Designing an antibody Fv against UPF0434 protein G3I18_36475

The target is G3I18_36475, a small protein of the UPF0434 family. Its binding site combines loops, a strand and short helices, placing leucines beside arginines and glutamates.

Target sequence: MKPDDPLLRILACPLDKGPLRLLAADDGEGEALYNPRLRRRYPVVDGIPQLLPSSGEQVPEEEHERLLARAAEAPGTAP

Starting Fv: VH: QVQLVQSGAEVKKPGASVKVSCKASGYTFTNHEIHWVRQAPGQGLEWMGYIYPKRGTTKYNEKFKGKATMTSDTSASTAYMELSSLRSDDTAVYYCARNDKKTNGLTYWGQGTTVTVSS VL: DIVMTQSPSTLSASVGDRVTITCKASQSVNLMLAWYQQKPGKAPKLLISDAIILQSGVPSRFSGSGSGTEFTLTISSLQPDDFATYFCQQMYRSPYTFGQGTKLEIK

Backbone model:
Amino acid sequence: MKPDDPLLRILACPLDKGPLRLLAADDGEGEALYNPRLRRRYPVVDGIPQLLPSSGEQVPEEEHERLLARAAEAPGTAP
Amino acid sequence: QVQLVQSGAEVKKPGASVKVSCKASGYTFTNHEIHWVRQAPGQGLEWMGYIYPKRGTTKYNEKFKGKATMTSDTSASTAYMELSSLRSDDTAVYYCARNDKKTNGLTYWGQGTTVTVSS
Amino acid sequence: DIVMTQSPSTLSASVGDRVTITCKASQSVNLMLAWYQQKPGKAPKLLISDAIILQSGVPSRFSGSGSGTEFTLTISSLQPDDFATYFCQQMYRSPYTFGQGTKLEIK
Repeated sequence: MKPDDPLLRILACPLDKGPLRLLAADDGEGEALYNPRLRRRYPVVDGIPQLLPSSGEQVPEEEHERLLARAAEAPGTAP
Repeated sequence: QVQLVQSGAEVKKPGASVKVSCKASGYTFTNHEIHWVRQAPGQGLEWMGYIYPKRGTTKYNEKFKGKATMTSDTSASTAYMELSSLRSDDTAVYYCARNDKKTNGLTYWGQGTTVTVSS
Repeated sequence: DIVMTQSPSTLSASVGDRVTITCKASQSVNLMLAWYQQKPGKAPKLLISDAIILQSGVPSRFSGSGSGTEFTLTISSLQPDDFATYFCQQMYRSPYTFGQGTKLEIK
């Protein structure tokens, strides 16, 4: 999934309906969409976001700060 | 099948210490937090802290800093909690519990370890 | 610390009743709230995570709702197996505090 993919502006977390941030694959962790409000990550498999509620994985608090630093860029302004 | 098996009941005198073990099986030990929760007789649940074995990091409830020390042994798939300078109000059942990657909650629980502190 | 306050502390009900238990947080915990059932002498059992997600093997008569600061656990038709103590827990920010518990008793 490309960092500038137009889908990033319209994809929402299945739990709180809020925006998601792209996480590049890193440290043996695959590409994902991240909800920083709930500390919940959703895998992106072969470029396809897995956005069922049950697809999400919880992130410990200390990992949250690490992930925020790596996901620093917000998508562009809303259409 | 995920299991958490805790060490047996302990009876201690005030001023002593105790180390409770929590042996994990049925999953990759380093991939999940192990939380510790206490329950004094007839009382509710208190969250004490967790250890994340992947990075060896801990989070403590401030109430238990200096009282509890949480460690793990990755080669034994075992988490430990040591309580120091025991007092009678440390008498409780102590649980270890694991989160699930898919849940924001404690899905798997050990059977509990009763620690009794009496003179 | 985020204080979790459950109400009522004790609830008497009959088999077949619809019961609700409320958990209030002293500040927003978003959806990061879990519900547990505990029977005497046993470890707690997770019923609901993330305020609304029913755990595997939990009967569908259990449901959760709410967000932010107010949450509700509902049992739609009380069964004999449901008489127990219920706890909420916030998982938003450490310390991950529990409510004081609600004892559900047979009437």

Binder residues carry H: for the heavy chain or L: for the light chain, and target residues have no prefix. Numbering is sequential along each chain, not by an antibody scheme. The site centers on L15 and D16, R37 to R40, and the stretch from S54 to E63.

All structures and binding effects here are computed rather than measured, and may be mistaken. Each variant is made from, and compared with, the best design so far, called the template.

Q: What happens when H:Y52I in CDR-H2 is combined with L:S94K in CDR-L3?

A: Predicted affinity falls. In the template, H:Y52 rests against P60 and E63, while L:S94 hydrogen-bonds to E61 through both backbone and side chain. Lysine might seem a natural partner for glutamate, but it is much longer than serine and may not fit. The variant has no reliable modelled pose, so neither mutation can be singled out. Both are dropped.

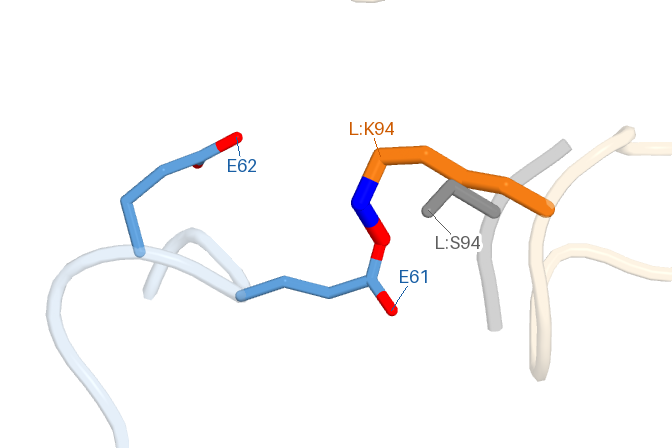
L:S94K is shown with the old side chain in gray, the new one in orange, and target residues E61 and E62 in blue. In every panel, a dashed line is a polar contact in that particular model; a bond that most other predictions lack is treated as absent in the text.

Q: How does H:Y52H fare alongside L:Y96E in CDR-L3?

A: The variant ranks lower and is set aside. Besides replacing the ring against P60 and E63, it removes the tyrosine that packs against E61 and hydrogen-bonds to it. A glutamate there could repel E61, although the complex is too uncertain to confirm this.

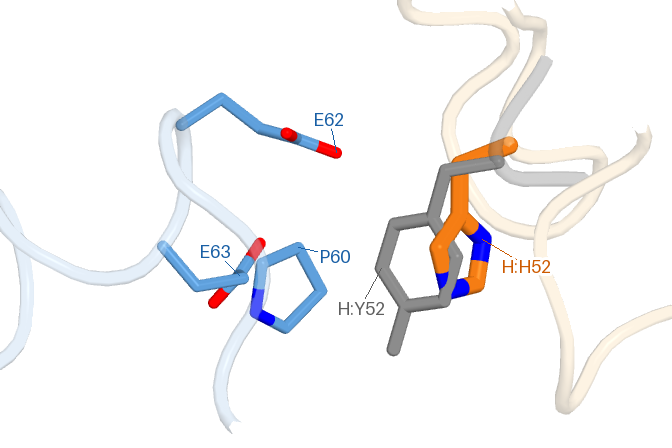
H:Y52H is shown with target residues P60, E62 and E63.

Q: What is the effect of L:Y92F and L:S94T, both in CDR-L3?

A: Computed binding goes down, and the template stays. L:Y92 bonds to R39 through its backbone, which phenylalanine could in principle do too. Threonine keeps a hydroxyl but adds a branch that may crowd the approach to E61. With no dependable structure for the variant, that remains a guess.

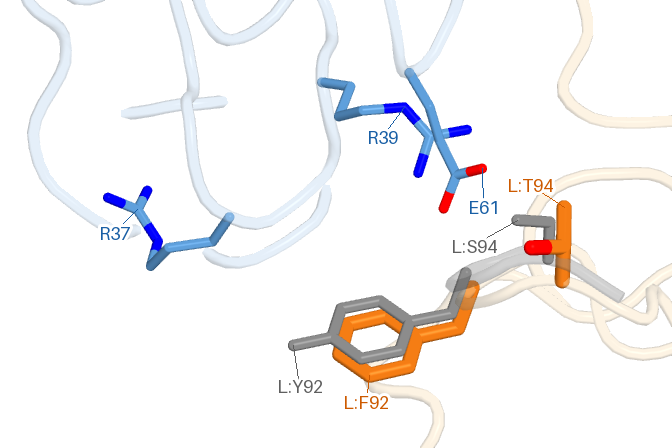
L:Y92F and L:S94T are shown with target residues R37, R39 and E61.

Q: In the same loop, what do L:M91E and L:Y92Q do?

A: Predicted affinity is about unchanged, and neither is kept. L:E91 retains the backbone hydrogen bond to R39 without forming a salt bridge. L:Q92 trades the bond to R39 for one to the backbone of R37. Elsewhere, H:R55 gains a salt bridge with D27 and stops packing against E63. These exchanges may roughly cancel.

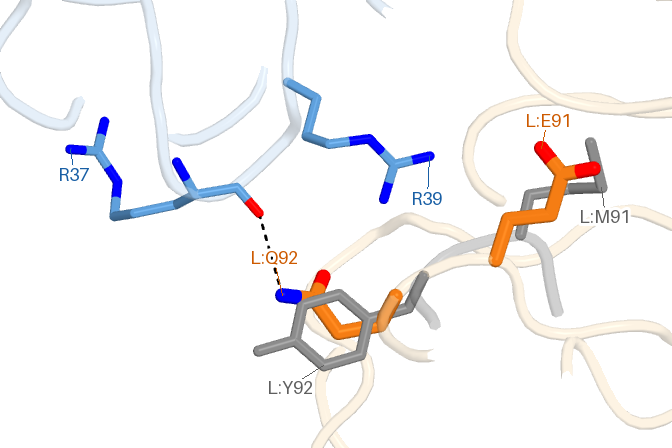
L:M91E and L:Y92Q are shown with target residues R37 and R39.

Q: What follows from H:K101L and H:N104Q in CDR-H3?

A: This variant is expected to be a weaker binder and is discarded. In the template, H:K101 lies against E57 and pairs backbone to backbone with Q58, which H:N104 also touches. Leucine removes a positive charge beside an acid, and glutamine needs more room than asparagine. Either could matter, but the new contacts cannot be placed with confidence.

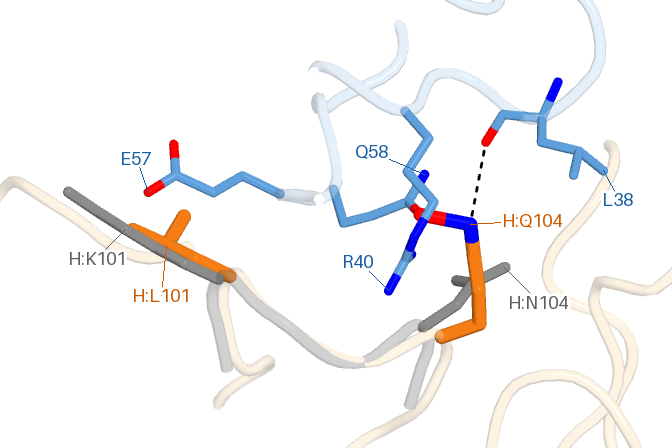
H:K101L and H:N104Q are shown with target residues L38, R40, E57 and Q58.

Q: How does the design respond to L:L31A in CDR-L1 with L:M91Y in CDR-L3?

A: The pair is predicted to destabilize the complex and is not kept. L:L31 nestles against L15, D16 and L38, a largely hydrophobic patch that alanine is probably too short to cover. Tyrosine also adds bulk where the L:M91 backbone meets R39. No trustworthy pose is available to separate these explanations.

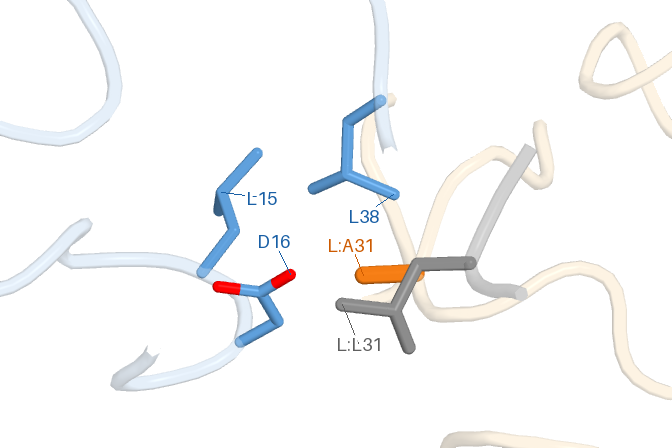
L:L31A is shown with target residues L15, D16 and L38.

Q: What happens with H:Y52N in CDR-H2 and H:N104S in CDR-H3?

A: Predicted affinity rises, and this variant becomes the template. H:N52 gives up the tyrosine's packing against P60 and E63 for a hydrogen bond to E62, while the smaller H:S104 still touches Q58. The gain comes even though H:R55 loses its contacts with E63 and H:K101 its packing against E57. Short polar side chains may suit these polar neighbors, but the share due to each mutation is unknown.

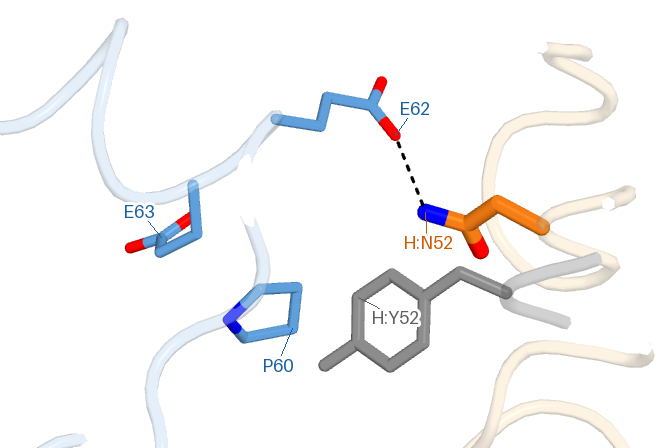
H:Y52N is shown with target residues P60, E62 and E63.

Q: What is the effect of H:N99F in CDR-H3 with L:Y92S in CDR-L3?

A: Computed binding goes up sharply, and both mutations join the template. H:N99 has no steady contact with the target, whereas H:F99 packs against Q58, plausibly filling empty space. L:S92 keeps the backbone bond to R39, which evidently needs no ring.

Around them, H:K101 packs against E57 and forms a salt bridge with it, H:Y50 takes over from H:T57 in bonding to E62, and H:R55 is no longer close to the like-charged R66. The ring at Q58 is an appealing explanation, but the two mutations are not tested separately.

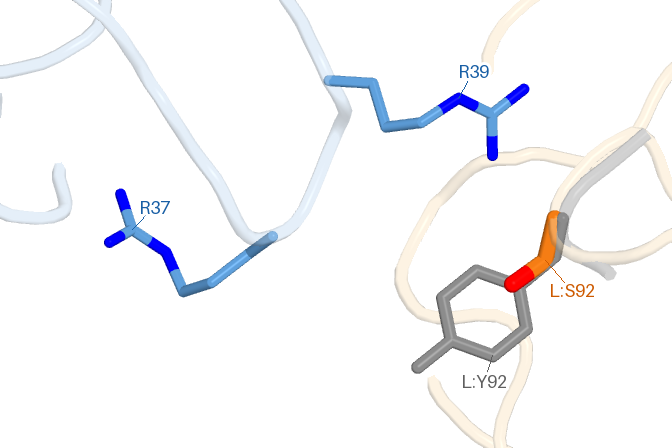
L:Y92S is shown with target residues R37 and R39.

Q: How do H:R55N in CDR-H2 and L:L31M in CDR-L1 compare with the template?

A: The variant ranks about level, so the template stands. There, H:R55 again has a salt bridge with E63, and asparagine loses it. L:M31 keeps L15 and D16 but not L38, and H:K101 adds packing against Q58. The salt bridge seems dispensable, and methionine appears to be an adequate hydrophobic substitute for leucine.

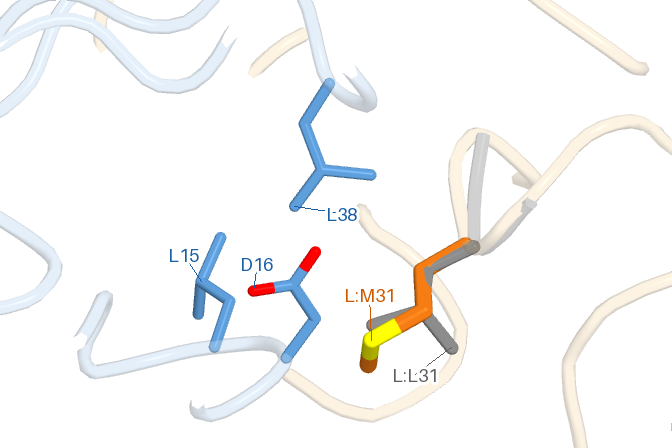
L:L31M is shown with target residues L15, D16 and L38.

Q: What do H:E33A in CDR-H1 and H:S104G in CDR-H3 do?

A: Predicted affinity falls, and both are dropped. H:E33 only grazes P60, and alanine makes no lasting contact. H:S104 hydrogen-bonds to R40 and Q58 in the current template, whereas glycine merely brushes Q58. Losing the serine hydroxyl is a likely cost, which new packing of H:K102 against E57 apparently does not repay.

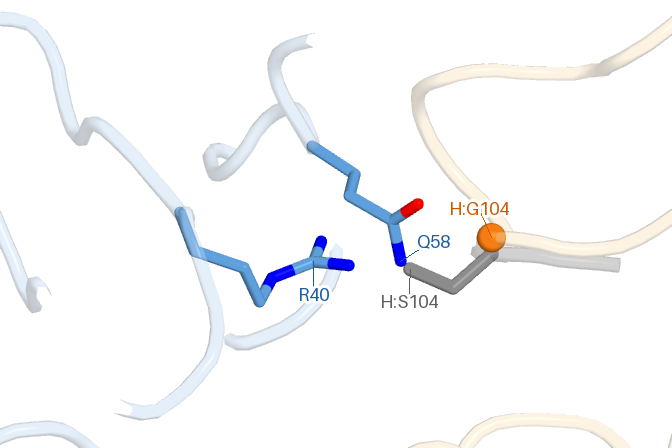
H:S104G is shown with target residues R40 and Q58.

Q: What follows from H:K59R in CDR-H2 with L:N30H in CDR-L1?

A: Computed binding hardly moves, and neither is adopted. Where lysine only skims E61 and E62, H:R59 packs against E61 and forms salt bridges with E62 and E65. L:H30 stays against R37 but loses the hydrogen bond to its backbone. CDR-H3 gains some packing while losing the bonds from H:K102 to S54 and from H:S104 to Q58. Those losses may offset the new charge pairs.

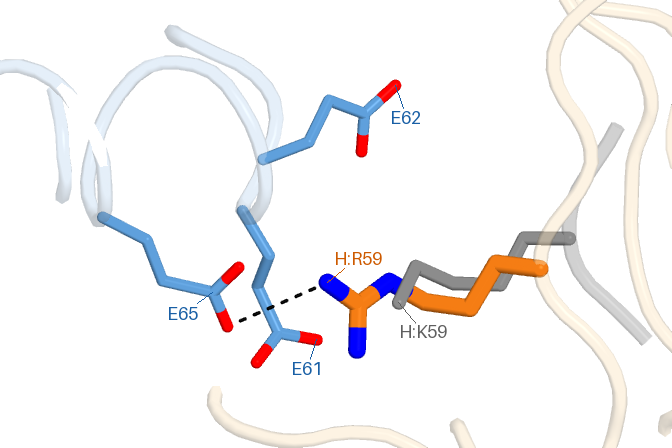
H:K59R is shown with target residues E61, E62 and E65.

Q: How does the design respond to H:F99R and H:S104Y in CDR-H3?

A: It ranks far lower, leaving the template as it is. The mutations replace both the ring against Q58 and the serine bonded to R40 and Q58. Arginine may bring charge into a spot suited to nonpolar packing, and tyrosine may be too large, but no credible pose emerges to check either idea.

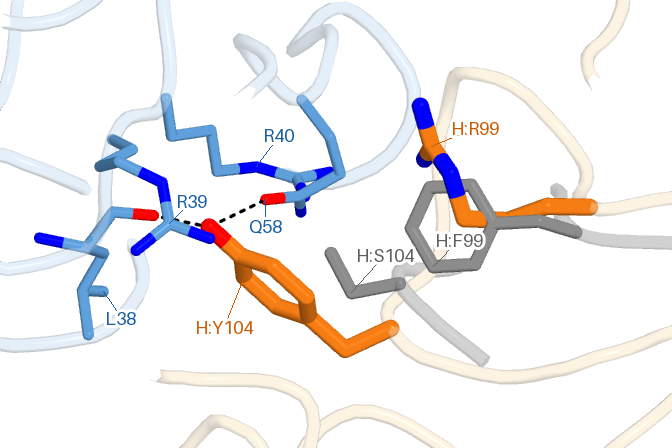
H:F99R and H:S104Y are shown with target residues L38, R39, R40 and Q58.

Q: What happens with H:S104D in CDR-H3 and L:S94P in CDR-L3?

A: The variant is expected to be a much weaker binder and is discarded. H:D104 packs against Q58 but loses the serine's hydrogen bonds, and it forms no salt bridge with R40. L:P94 touches E61 without the backbone hydrogen bond, consistent with proline's lack of an amide hydrogen. The bond from H:K102 to S54 also disappears. Packing seems a poor replacement for these polar links.

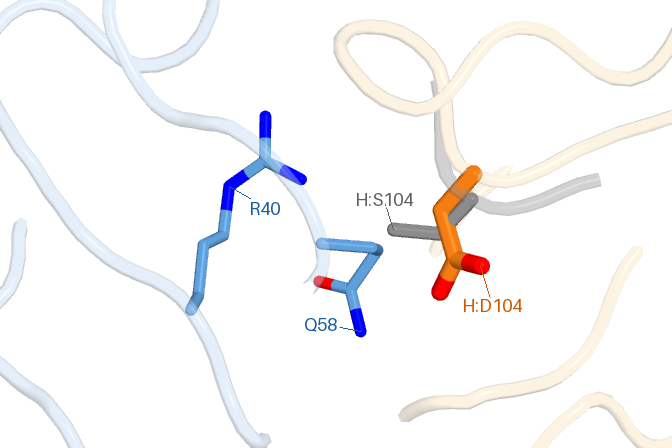
H:S104D is shown with target residues R40 and Q58.

Q: What is the effect of H:K101L with H:L106K, both in CDR-H3?

A: Together they are predicted to destabilize the complex greatly, and neither is kept. H:K101 forms a salt bridge with E57 and uses its backbone to bond to R40 and Q58, while leucine only lies against Q58 and P60. H:F99 also leaves Q58, and H:K102 loses its bonds to R40 and S54, suggesting that the loop shifts. Neither H:L106 nor H:K106 steadily touches the target, but a new charge there could disturb the loop from within.

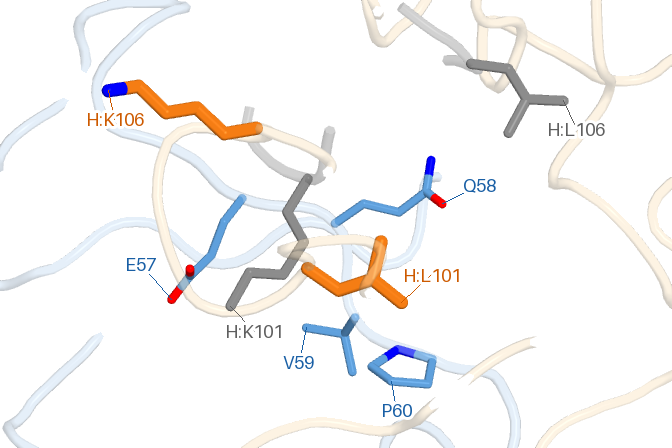
H:K101L and H:L106K are shown with target residues E57, Q58, V59 and P60.

Q: What do H:R55K and H:T57Y do in CDR-H2?

A: Predicted affinity stays about the same, and so the template is retained. Lysine loses the salt bridge with E63, while H:Y57 reaches E62, which the threonine no longer contacts. H:E33 also comes close to the like-charged E62. Gains and losses appear to balance.

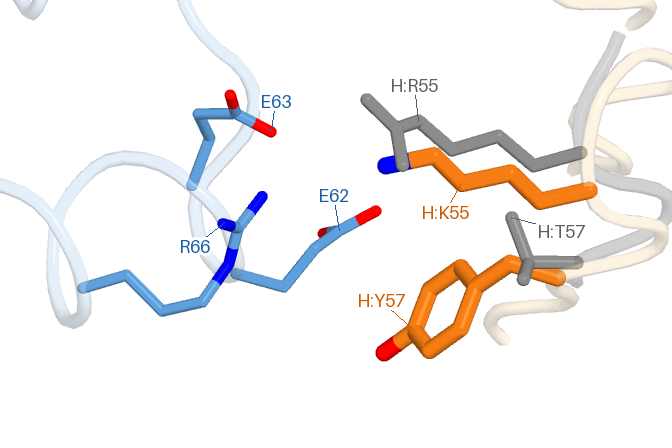
H:R55K and H:T57Y are shown with target residues E62, E63 and R66.

Q: How does H:F99L in CDR-H3 fare with L:I53V in CDR-L2?

A: Computed binding goes down steeply, and both are dropped. Each side chain stays hydrophobic but shrinks, so H:L99 scarcely reaches Q58 and L:V53 scarcely reaches L15, where the larger residues pack. L:M32 also loses Q58, and L:N30 its packing against R37. Size and shape probably matter at one or both mutated positions.

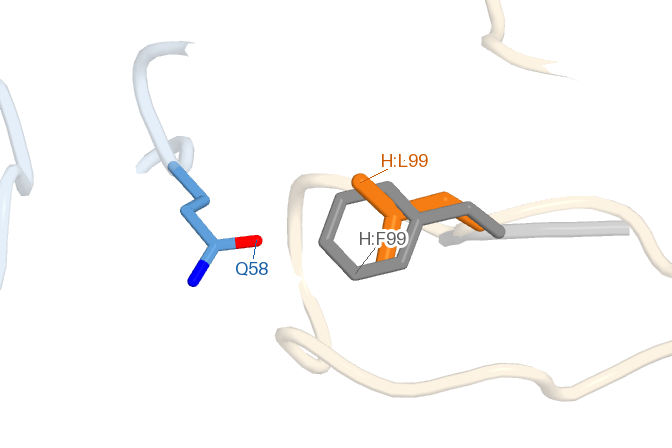
H:F99L is shown with target residue Q58.

The best design overall carries H:Y52N, H:N99F, H:N104S and L:Y92S. It ranks far higher than the starting Fv, and its interface is predicted with moderate confidence.

Final Fv: VH: QVQLVQSGAEVKKPGASVKVSCKASGYTFTNHEIHWVRQAPGQGLEWMGYINPKRGTTKYNEKFKGKATMTSDTSASTAYMELSSLRSDDTAVYYCARFDKKTSGLTYWGQGTTVTVSS VL: DIVMTQSPSTLSASVGDRVTITCKASQSVNLMLAWYQQKPGKAPKLLISDAIILQSGVPSRFSGSGSGTEFTLTISSLQPDDFATYFCQQMSRSPYTFGQGTKLEIK

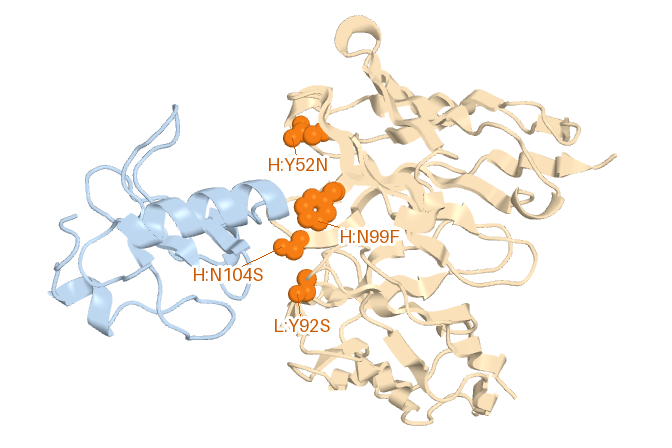
The final complex is shown with the target in pale blue, the binder in pale orange, and side chains that differ from the start as orange spheres.

Against this target, the predictions favor a CDR-H3 fitted closely to R40, E57 and Q58. That means an aromatic ring at H:99, lysines at H:101 and H:102 to pair with E57, and a small hydroxyl side chain at H:104. In the light chain, they favor hydrophobic residues at L:31 and L:53 large enough to reach L15, backbone bonds to R39 from L:91 and a small L:92, and serine at L:94 with tyrosine at L:96 to hold E61. In CDR-H2, asparagine at H:52 belongs to the favored combination, while H:55, H:57 and H:59 appear tolerant of change.

Because the mutations come in pairs, these preferences are inferences. The predictions argue against shrinking the hydrophobic contacts, putting leucine at H:101, replacing serine at H:104 or L:94, and setting an acid opposite E61. They also give no sign that extra salt bridges help when hydrogen bonds are lost in exchange.